# Tuning a minibinder against a SnoaL-like domain

A tryptophan on the target's sheet is the landmark of this site, lying among hydrophobic strand residues with polar loops and charged side chains around the rim. The target is a SnoaL-like domain-containing protein from Pseudonocardiales, and the binder has 74 residues in three helices.

Target sequence: MLDRKSHPHVEILRAIYADLSLLTEFASEDIVLHAAGPRDVMAAGSRGLMTGDYIGKRAVLAREKELFRRSGGALVMTPGDIVANDYFGAVLGRLTANRHGHRYEGEFCGLWRFHDGHIVEHWENAADWPAAERFFVDEFGDEAGAEPADTRSTK

Starting binder: MRLSPEFRRAMIRLLARLYDGFADNPAEAFALHREFIRIMREDGGVYPDNNDPEVRAEFDEIYREAKELKRRRR

Computed backbone of the complex, before any changes:
Amino acid sequence: MLDRKSHPHVEILRAIYADLSLLTEFASEDIVLHAAGPRDVMAAGSRGLMTGDYIGKRAVLAREKELFRRSGGALVMTPGDIVANDYFGAVLGRLTANRHGHRYEGEFCGLWRFHDGHIVEHWENAADWPAAERFFVDEFGDEAGAEPADTRSTK
Amino acid sequence: MRLSPEFRRAMIRLLARLYDGFADNPAEAFALHREFIRIMREDGGVYPDNNDPEVRAEFDEIYREAKELKRRRR
Repeated sequence: MLDRKSHPHVEILRAIYADLSLLTEFASEDIVLHAAGPRDVMAAGSRGLMTGDYIGKRAVLAREKELFRRSGGALVMTPGDIVANDYFGAVLGRLTANRHGHRYEGEFCGLWRFHDGHIVEHWENAADWPAAERFFVDEFGDEAGAEPADTRSTK
Repeated sequence: MRLSPEFRRAMIRLLARLYDGFADNPAEAFALHREFIRIMREDGGVYPDNNDPEVRAEFDEIYREAKELKRRRR
């Protein structure tokens, strides 16, 4: 096997997973993000943070911000494997997040499609989709300002 | 430079699964991701230059083939 420099897209993906706001710096205006739920949920037409397609930079950014908010501002994605070429990047890693005492931890994988150096399509997948759905979508009381088991509601 | 047949098959299979409801069988989907990553690392082949138009055309064909394959695998 010949030694090779890392493909530039590997460094782009590494940067994005370290700071998700960078996604919009590298995305095309018409980027599509796929959050793939189970087939029966998708067929029922349900839409949510963990289910459905997000079209365009604005929609993708809004989804990212909501995921970050629902993780108490503590969403961490740690890639373990990153490979890429001109057209695709593939990532395996772990995601951890916390929201007012509720913790999510699980494996994720993502496929990234590039065109002319811009991200045009991304598939986001959780190994334990039901757990991710419960954590990011279910109500644990009010938003981050709520203290679900805390009797000091005057905070 | 042309993509290996093994790489093409792995990419087509992965993309077809991604288009077809990844969450229903995450173990298979992760296995396809690991296999794709393994092939890219262990191919012994050369990653083509970022801007080789012949390689770009091959990726465009892979994309189309994956969409066709997902319909047949249902």

All structures and binding outcomes here are computed predictions, not measurements. Each trial changes the binder from the baseline, meaning the best design so far.

## Trial 1: p.Phe36Lys

Phe36, in binder helix 2, rests on target Ala90. The predicted binding call for lysine here is a loss, so the baseline stands. Lys36 only grazes target Phe88, Ala90 and Leu111. A charge probably fits poorly against this hydrophobic patch.

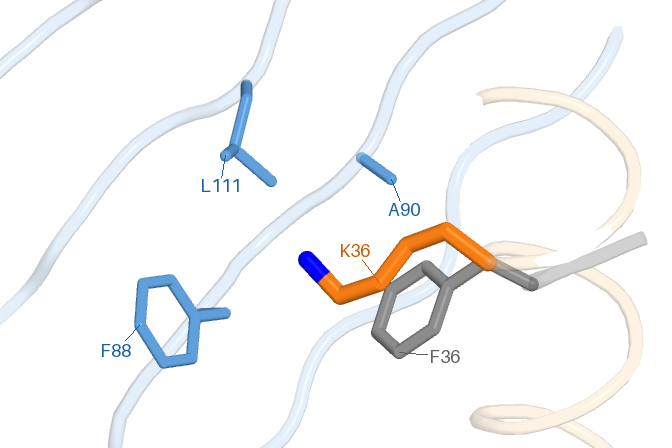
The p.Phe36Lys change, with the old side chain gray, the new one orange, and target Phe88, Ala90 and Leu111 blue. Only one of the repeated predictions is pictured each time, with dashes for its possible hydrogen bonds; the text counts only contacts that most of the models share.

## Trial 2: p.Phe59Tyr

Phe59, in binder helix 3, lies against target Asn85, Tyr87 and Phe88. With tyrosine, the modelled interaction gains strength, and this becomes the baseline. Tyr59 keeps both aromatic neighbours and hydrogen bonds to Asn85. The likely benefit is a polar contact added without giving up ring packing.

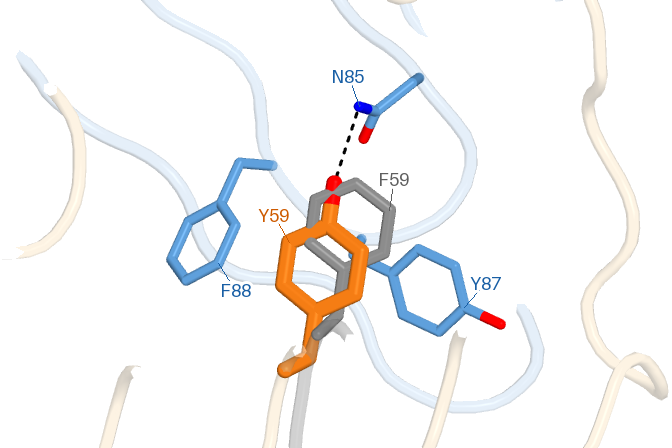
The p.Phe59Tyr change beside target Asn85, Tyr87 and Phe88.

## Trial 3: p.Leu18Tyr

Leu18, in binder helix 1, touches target Leu111 and the landmark Trp123. The tyrosine variant is predicted to bind more tightly than the baseline and is carried forward. Tyr18 holds both contacts, reaches target Cys109 and Glu124, and hydrogen bonds to the Gly110 backbone. The larger ring plausibly covers the sheet better.

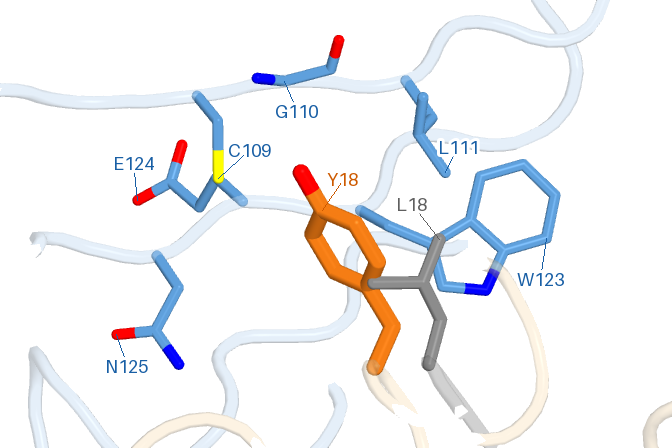
The p.Leu18Tyr change among target Cys109, Gly110, Leu111, Trp123 and Glu124.

## Trial 4: p.Ala29Met + p.Val46Asp + p.Pro48Ser + p.Asn50Glu

Binder Ala29 in helix 2 and loop residues Val46 and Pro48 have no lasting target contact, while Asn50 in the same loop touches target Asp86. In the prediction, the set seems to help binding, and all four changes join the baseline.

Ser48 hydrogen bonds to target Asn85. Glu50 bonds through its backbone to target Asp86, bonds to the Asp116 backbone and leans on Tyr87. Binder Met29 only brushes the target, and Asp46 stays clear. The new hydrogen bonds may outweigh placing Glu50 near two acids, but no single change can be credited.

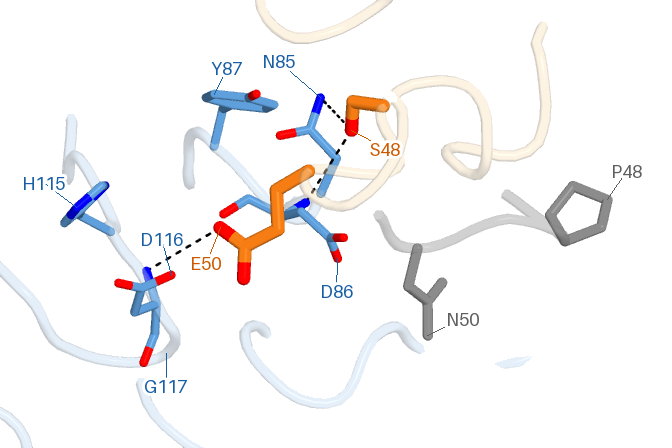
The p.Pro48Ser + p.Asn50Glu changes near target Asn85, Asp86, Tyr87 and Asp116, with the old binder laid onto the new pose.

## Trial 5: p.Phe7Tyr + p.Met11Lys + p.Asp20Glu + p.Asp24Ala

In binder helix 1, Phe7 grazes target Asn85 and Met11 meets Phe88. Binder Asp20 and loop residue Asp24 both form salt bridges with target Arg39, and Asp24 also touches target Pro38. With these changes, the binder is expected to bind far worse, so none is kept.

Tyr7 hydrogen bonds to Asn85 and Lys11 still meets Phe88, but Glu20 and Ala24 lose touch with the target. Losing both salt bridges is a likely cost, though lysine beside a hydrophobic patch could contribute.

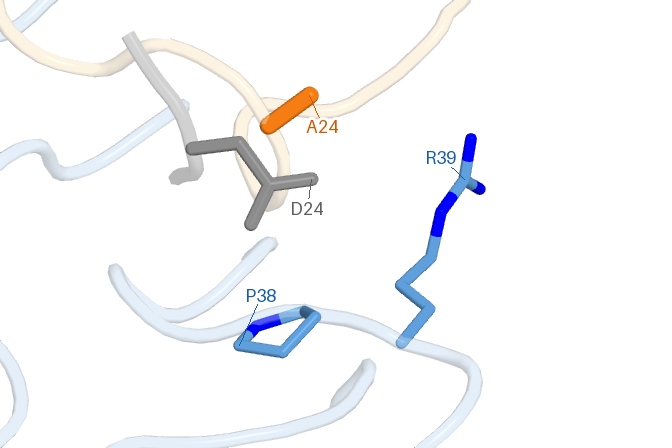
The p.Asp24Ala change beside target Pro38 and Arg39.

## Trial 6: p.Phe30Pro

Phe30, in binder helix 2, spans target Leu92, Glu107, Phe108, Cys109, Ala126 and Ala127. The computed call for proline is essentially no change, and Phe30 stays. Pro30 retains only Glu107, Cys109 and Ala127. The contacts don't explain why this smaller footprint is tolerated.

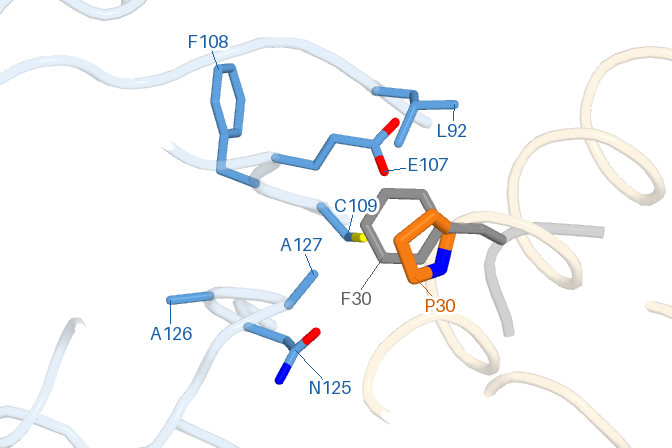
The p.Phe30Pro change with target Leu92, Glu107, Phe108, Cys109 and Ala127.

## Trial 7: p.Phe22Pro

Phe22, in the binder's loop after helix 1, contacts target Arg39 and Met42. The proline variant's modelled interaction keeps about the strength of the baseline, which is retained. Pro22 sits against target Gly37 and Pro38 instead, perhaps an even trade.

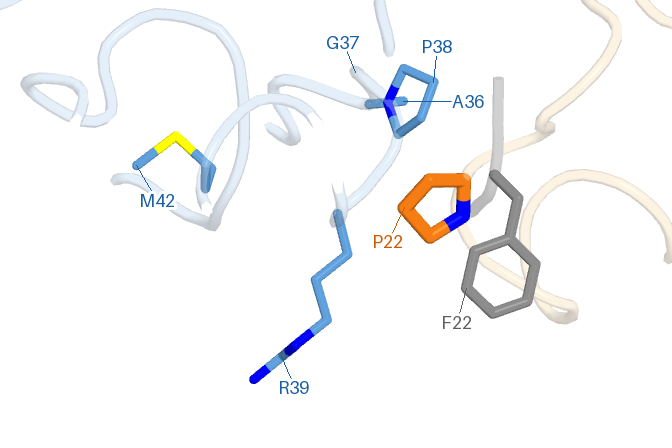
The p.Phe22Pro change near target Gly37, Pro38, Arg39 and Met42.

## Trial 8: p.Tyr18Asp + p.Gly21Tyr + p.Met40Leu + p.Glu50Asn

Binder Tyr18 covers target Leu111 and Trp123, and loop residue Gly21 skims target Ala36, Gly37 and Met42. Binder Met40 in helix 2 lies along target Val83 to Asn85, while Glu50 engages Asp86, Tyr87 and Asp116. By the prediction, this variant may well bind less tightly, and it is dropped.

Asp18 and Tyr21 make no stable contact, Leu40 keeps only Val83, and Asn50 keeps only Asp86. Trading an aromatic ring for an acid over the sheet looks costly, but the effects can't be separated.

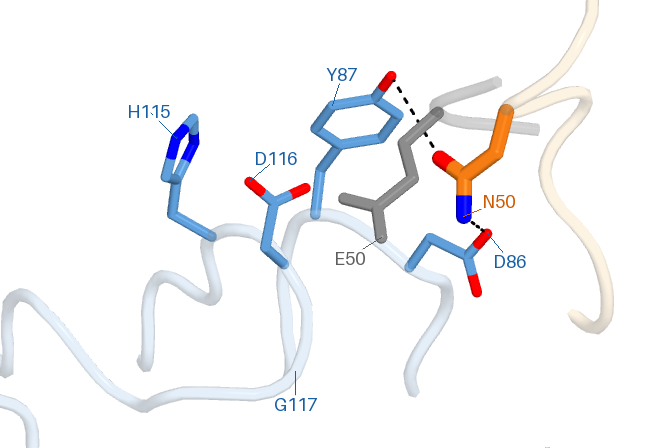
The p.Glu50Asn change near target Asp86, Tyr87 and Asp116.

## Trial 9: p.Leu14Ala + p.Leu15Tyr + p.Val55Ile + p.Tyr63Phe

In binder helix 1, Leu14 brushes target Leu111, and Leu15 contacts Phe88 and Trp123. In helix 3, Val55 meets target Tyr87, and Tyr63 meets Phe88 and Arg113. The set seems to hurt predicted binding badly, and the baseline stands.

Ala14 loses contact, the other three keep their partners, and Tyr15 adds Leu111. Binder Ser48 switches its hydrogen bond from target Asn85 to Asp86. The bulkier Tyr15 might shift the binder, but the contacts don't account for so large a drop.

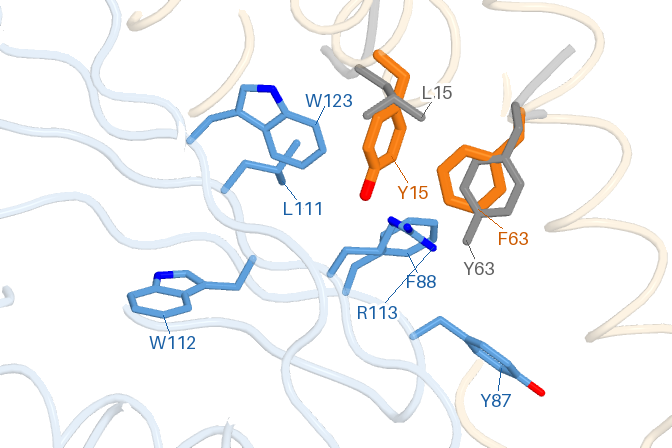
The p.Leu15Tyr + p.Tyr63Phe changes with target Phe88, Leu111, Arg113 and Trp123.

## Trial 10: p.Val55Ile

Binder Val55 rests on target Tyr87. With isoleucine as the only change, the binder is expected to bind about equally well, and valine stays. Ile55 touches the same ring, which suggests that trial 9's loss involves its other changes.

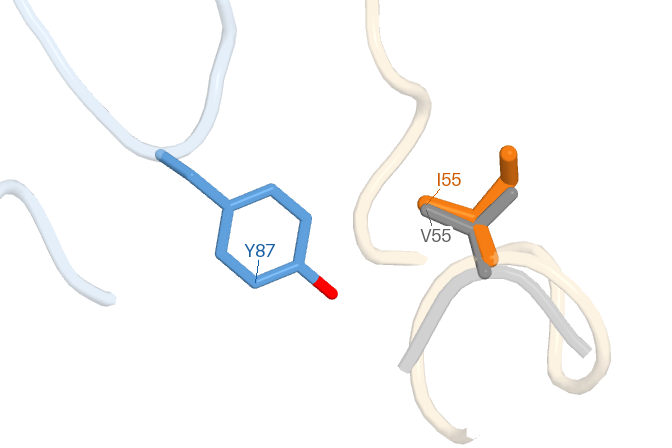
The p.Val55Ile change beside target Tyr87.

## Trial 11: p.Met11Leu

Binder Met11 lies against target Phe88. The predicted call for leucine is no real change, so methionine remains. Leu11 meets the same ring, and either hydrophobic side chain appears to serve.

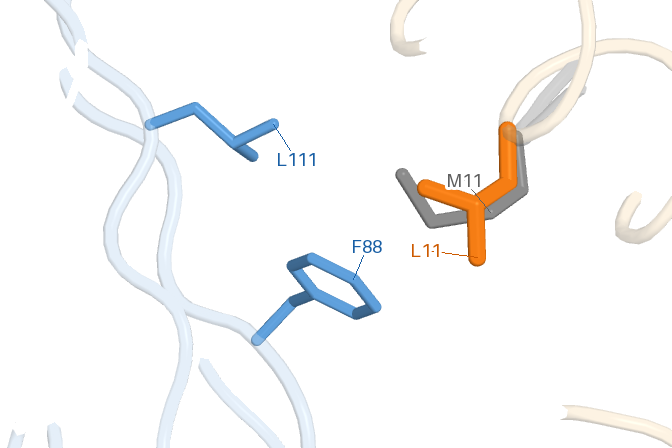
The p.Met11Leu change beside target Phe88 and Leu111.

## Trial 12: p.Tyr19Arg

Tyr19, in binder helix 1, leans on target Trp123. With arginine, the modelled interaction loses strength, and the change is discarded. Arg19 finds no regular partner, and binder Ser48 loses its bond to target Asn85. Arginine can stack on tryptophan, but here a rigid ring seems better suited.

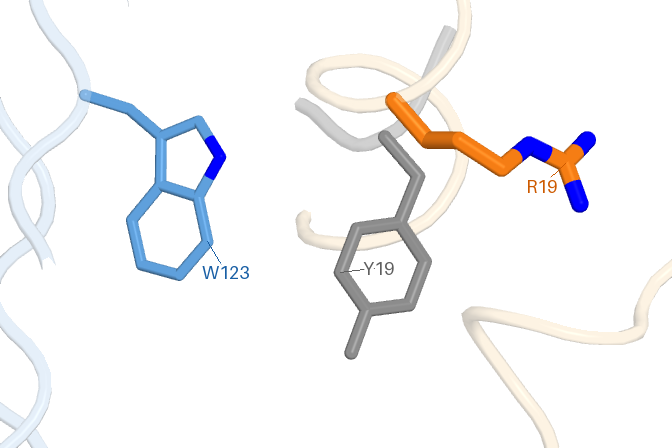
The p.Tyr19Arg change beside target Trp123.

## Trial 13: p.His33Trp

His33, in binder helix 2, sits over target Ala90, Leu92 and Cys109. Taken alone, tryptophan is predicted to make binding far weaker, so histidine stays.

Trp33 adds target Val91, Gly110 and Leu111, with a hydrogen bond to the Val91 backbone. However, binder Ile37 loses target Leu92, and Ser48 loses Asn85. The big ring may wedge its neighbours away, so that extra contacts at one position cost the wider interface.

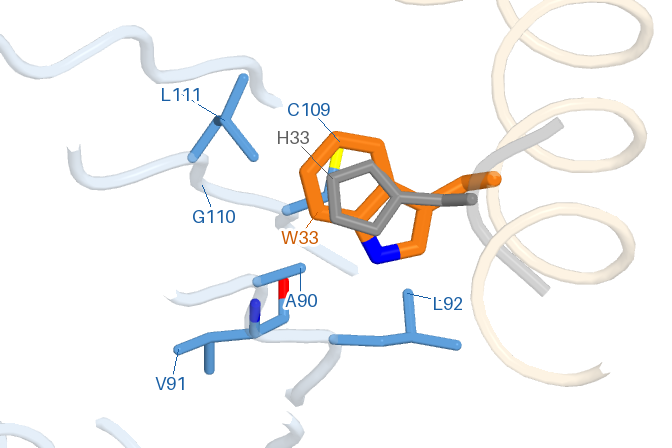
The p.His33Trp change with target Ala90 to Leu92 and Cys109 to Leu111.

## Trial 14: p.Phe7Met + p.Ile37Ala + p.Met40Ile + p.Asp49Lys

Binder Phe7 grazes target Asn85, Ile37 in helix 2 covers Asp81, Val83 and Leu92, and Met40 lies along Val83 to Asn85. Binder loop residue Asp49 sits near the like-charged target Asp86. In the prediction, the set seems to hurt binding severely, and it is not kept.

Met7 and Ile40 keep their partners, Lys49 finds none, and Ala37 scarcely reaches the sheet. Binder Ser48 again loses Asn85. A gap left by Ile37 is a plausible cause, though it isn't tested alone.

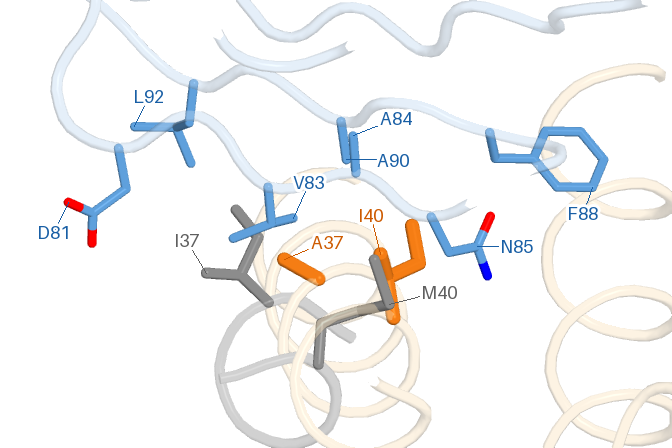
The p.Ile37Ala + p.Met40Ile changes with target Asp81, Val83, Ala84, Asn85 and Leu92.

## Trial 15: p.Leu15Trp + p.Pro26Asp + p.Ile37Trp + p.Glu50Tyr

Binder Leu15 contacts target Phe88 and Trp123, and Pro26 in helix 2 touches Ala127. Binder Ile37 covers target Asp81, Val83 and Leu92, while Glu50 engages Asp86, Tyr87 and Asp116. If these changes are made, the binder is expected to bind far worse, so the baseline holds.

Both tryptophans find packing on the sheet, and Asp26 bonds to the target's Asp128 backbone. Yet Tyr50 lacks the hydrogen bonds of Glu50, and binder Asp24 loses packing against target Pro38 and Arg39. Added bulk may displace the binder, though the blame can't be assigned to one change.

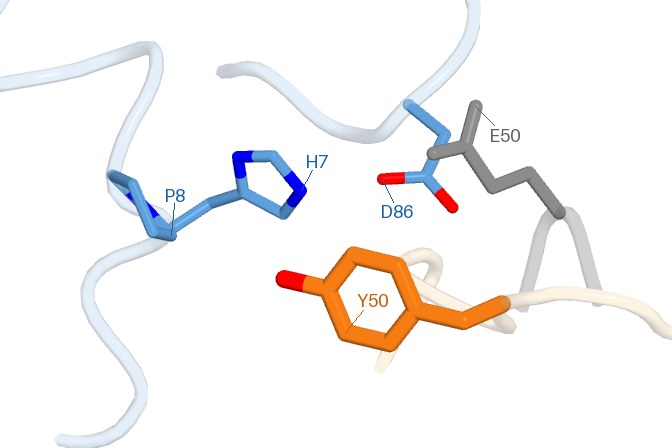
The p.Glu50Tyr change near target His7, Pro8 and Asp86, with the old binder laid onto the new pose.

## Trial 16: p.Glu50Gln

Binder Glu50 touches target Tyr87 and hydrogen bonds with Asp86 and Asp116 despite their shared charge. The computed call for glutamine is about no change, and glutamate stays. Gln50 bonds to the backbones of target Asp86, Phe114 and Asp116. Reach and hydrogen bonding probably matter more here than charge.

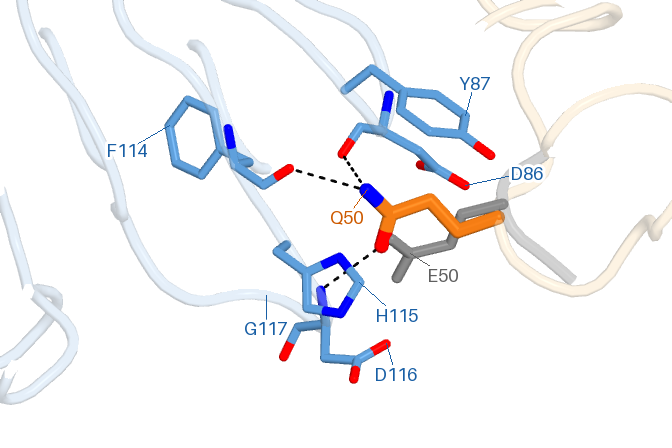
The p.Glu50Gln change near target Asp86, Tyr87, Phe114, His115 and Asp116.

## The best design

The baseline from trial 4 is the overall best, with predicted binding far better than the start and a confidently modelled interface. It carries p.Leu18Tyr + p.Ala29Met + p.Val46Asp + p.Pro48Ser + p.Asn50Glu + p.Phe59Tyr.

Final binder: MRLSPEFRRAMIRLLARYYDGFADNPAEMFALHREFIRIMREDGGDYSDENDPEVRAEYDEIYREAKELKRRRR

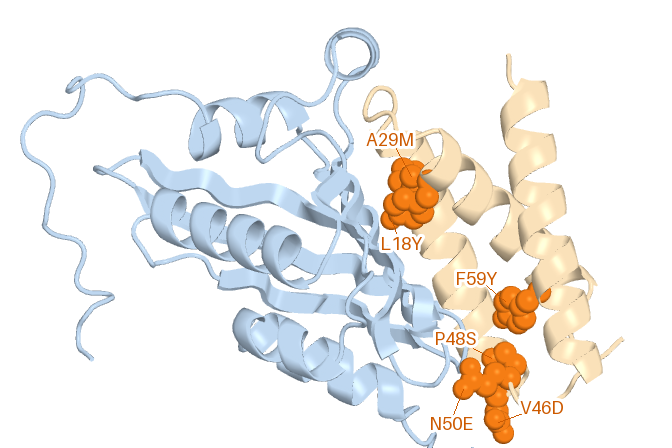
The whole final complex, with the target pale blue, the binder pale orange and side chains that differ from the start as orange spheres.

## What this target wants

On the sheet, the predictions favor aromatic rings at binder positions 18 and 19 against target Trp123, and Phe36 over target Ala90. They also favor keeping the medium-sized binder residues Leu15, His33, Ile37 and Met40, although only His33 is tested alone.

At the rim, they favor binder Tyr59 hydrogen bonding to target Asn85. Grouped changes suggest value in binder Ser48 beside that same asparagine, and in Asp20 and Asp24 facing target Arg39. Binder position 50 accepts glutamate or glutamine near target Asp86 and Asp116.

Conservative hydrophobic swaps at binder positions 11 and 55, and proline at 22 or 30, are predicted to be neutral. The models argue against putting charges on the hydrophobic sheet, crowding it with tryptophan, or stripping away the packing and salt bridges already there.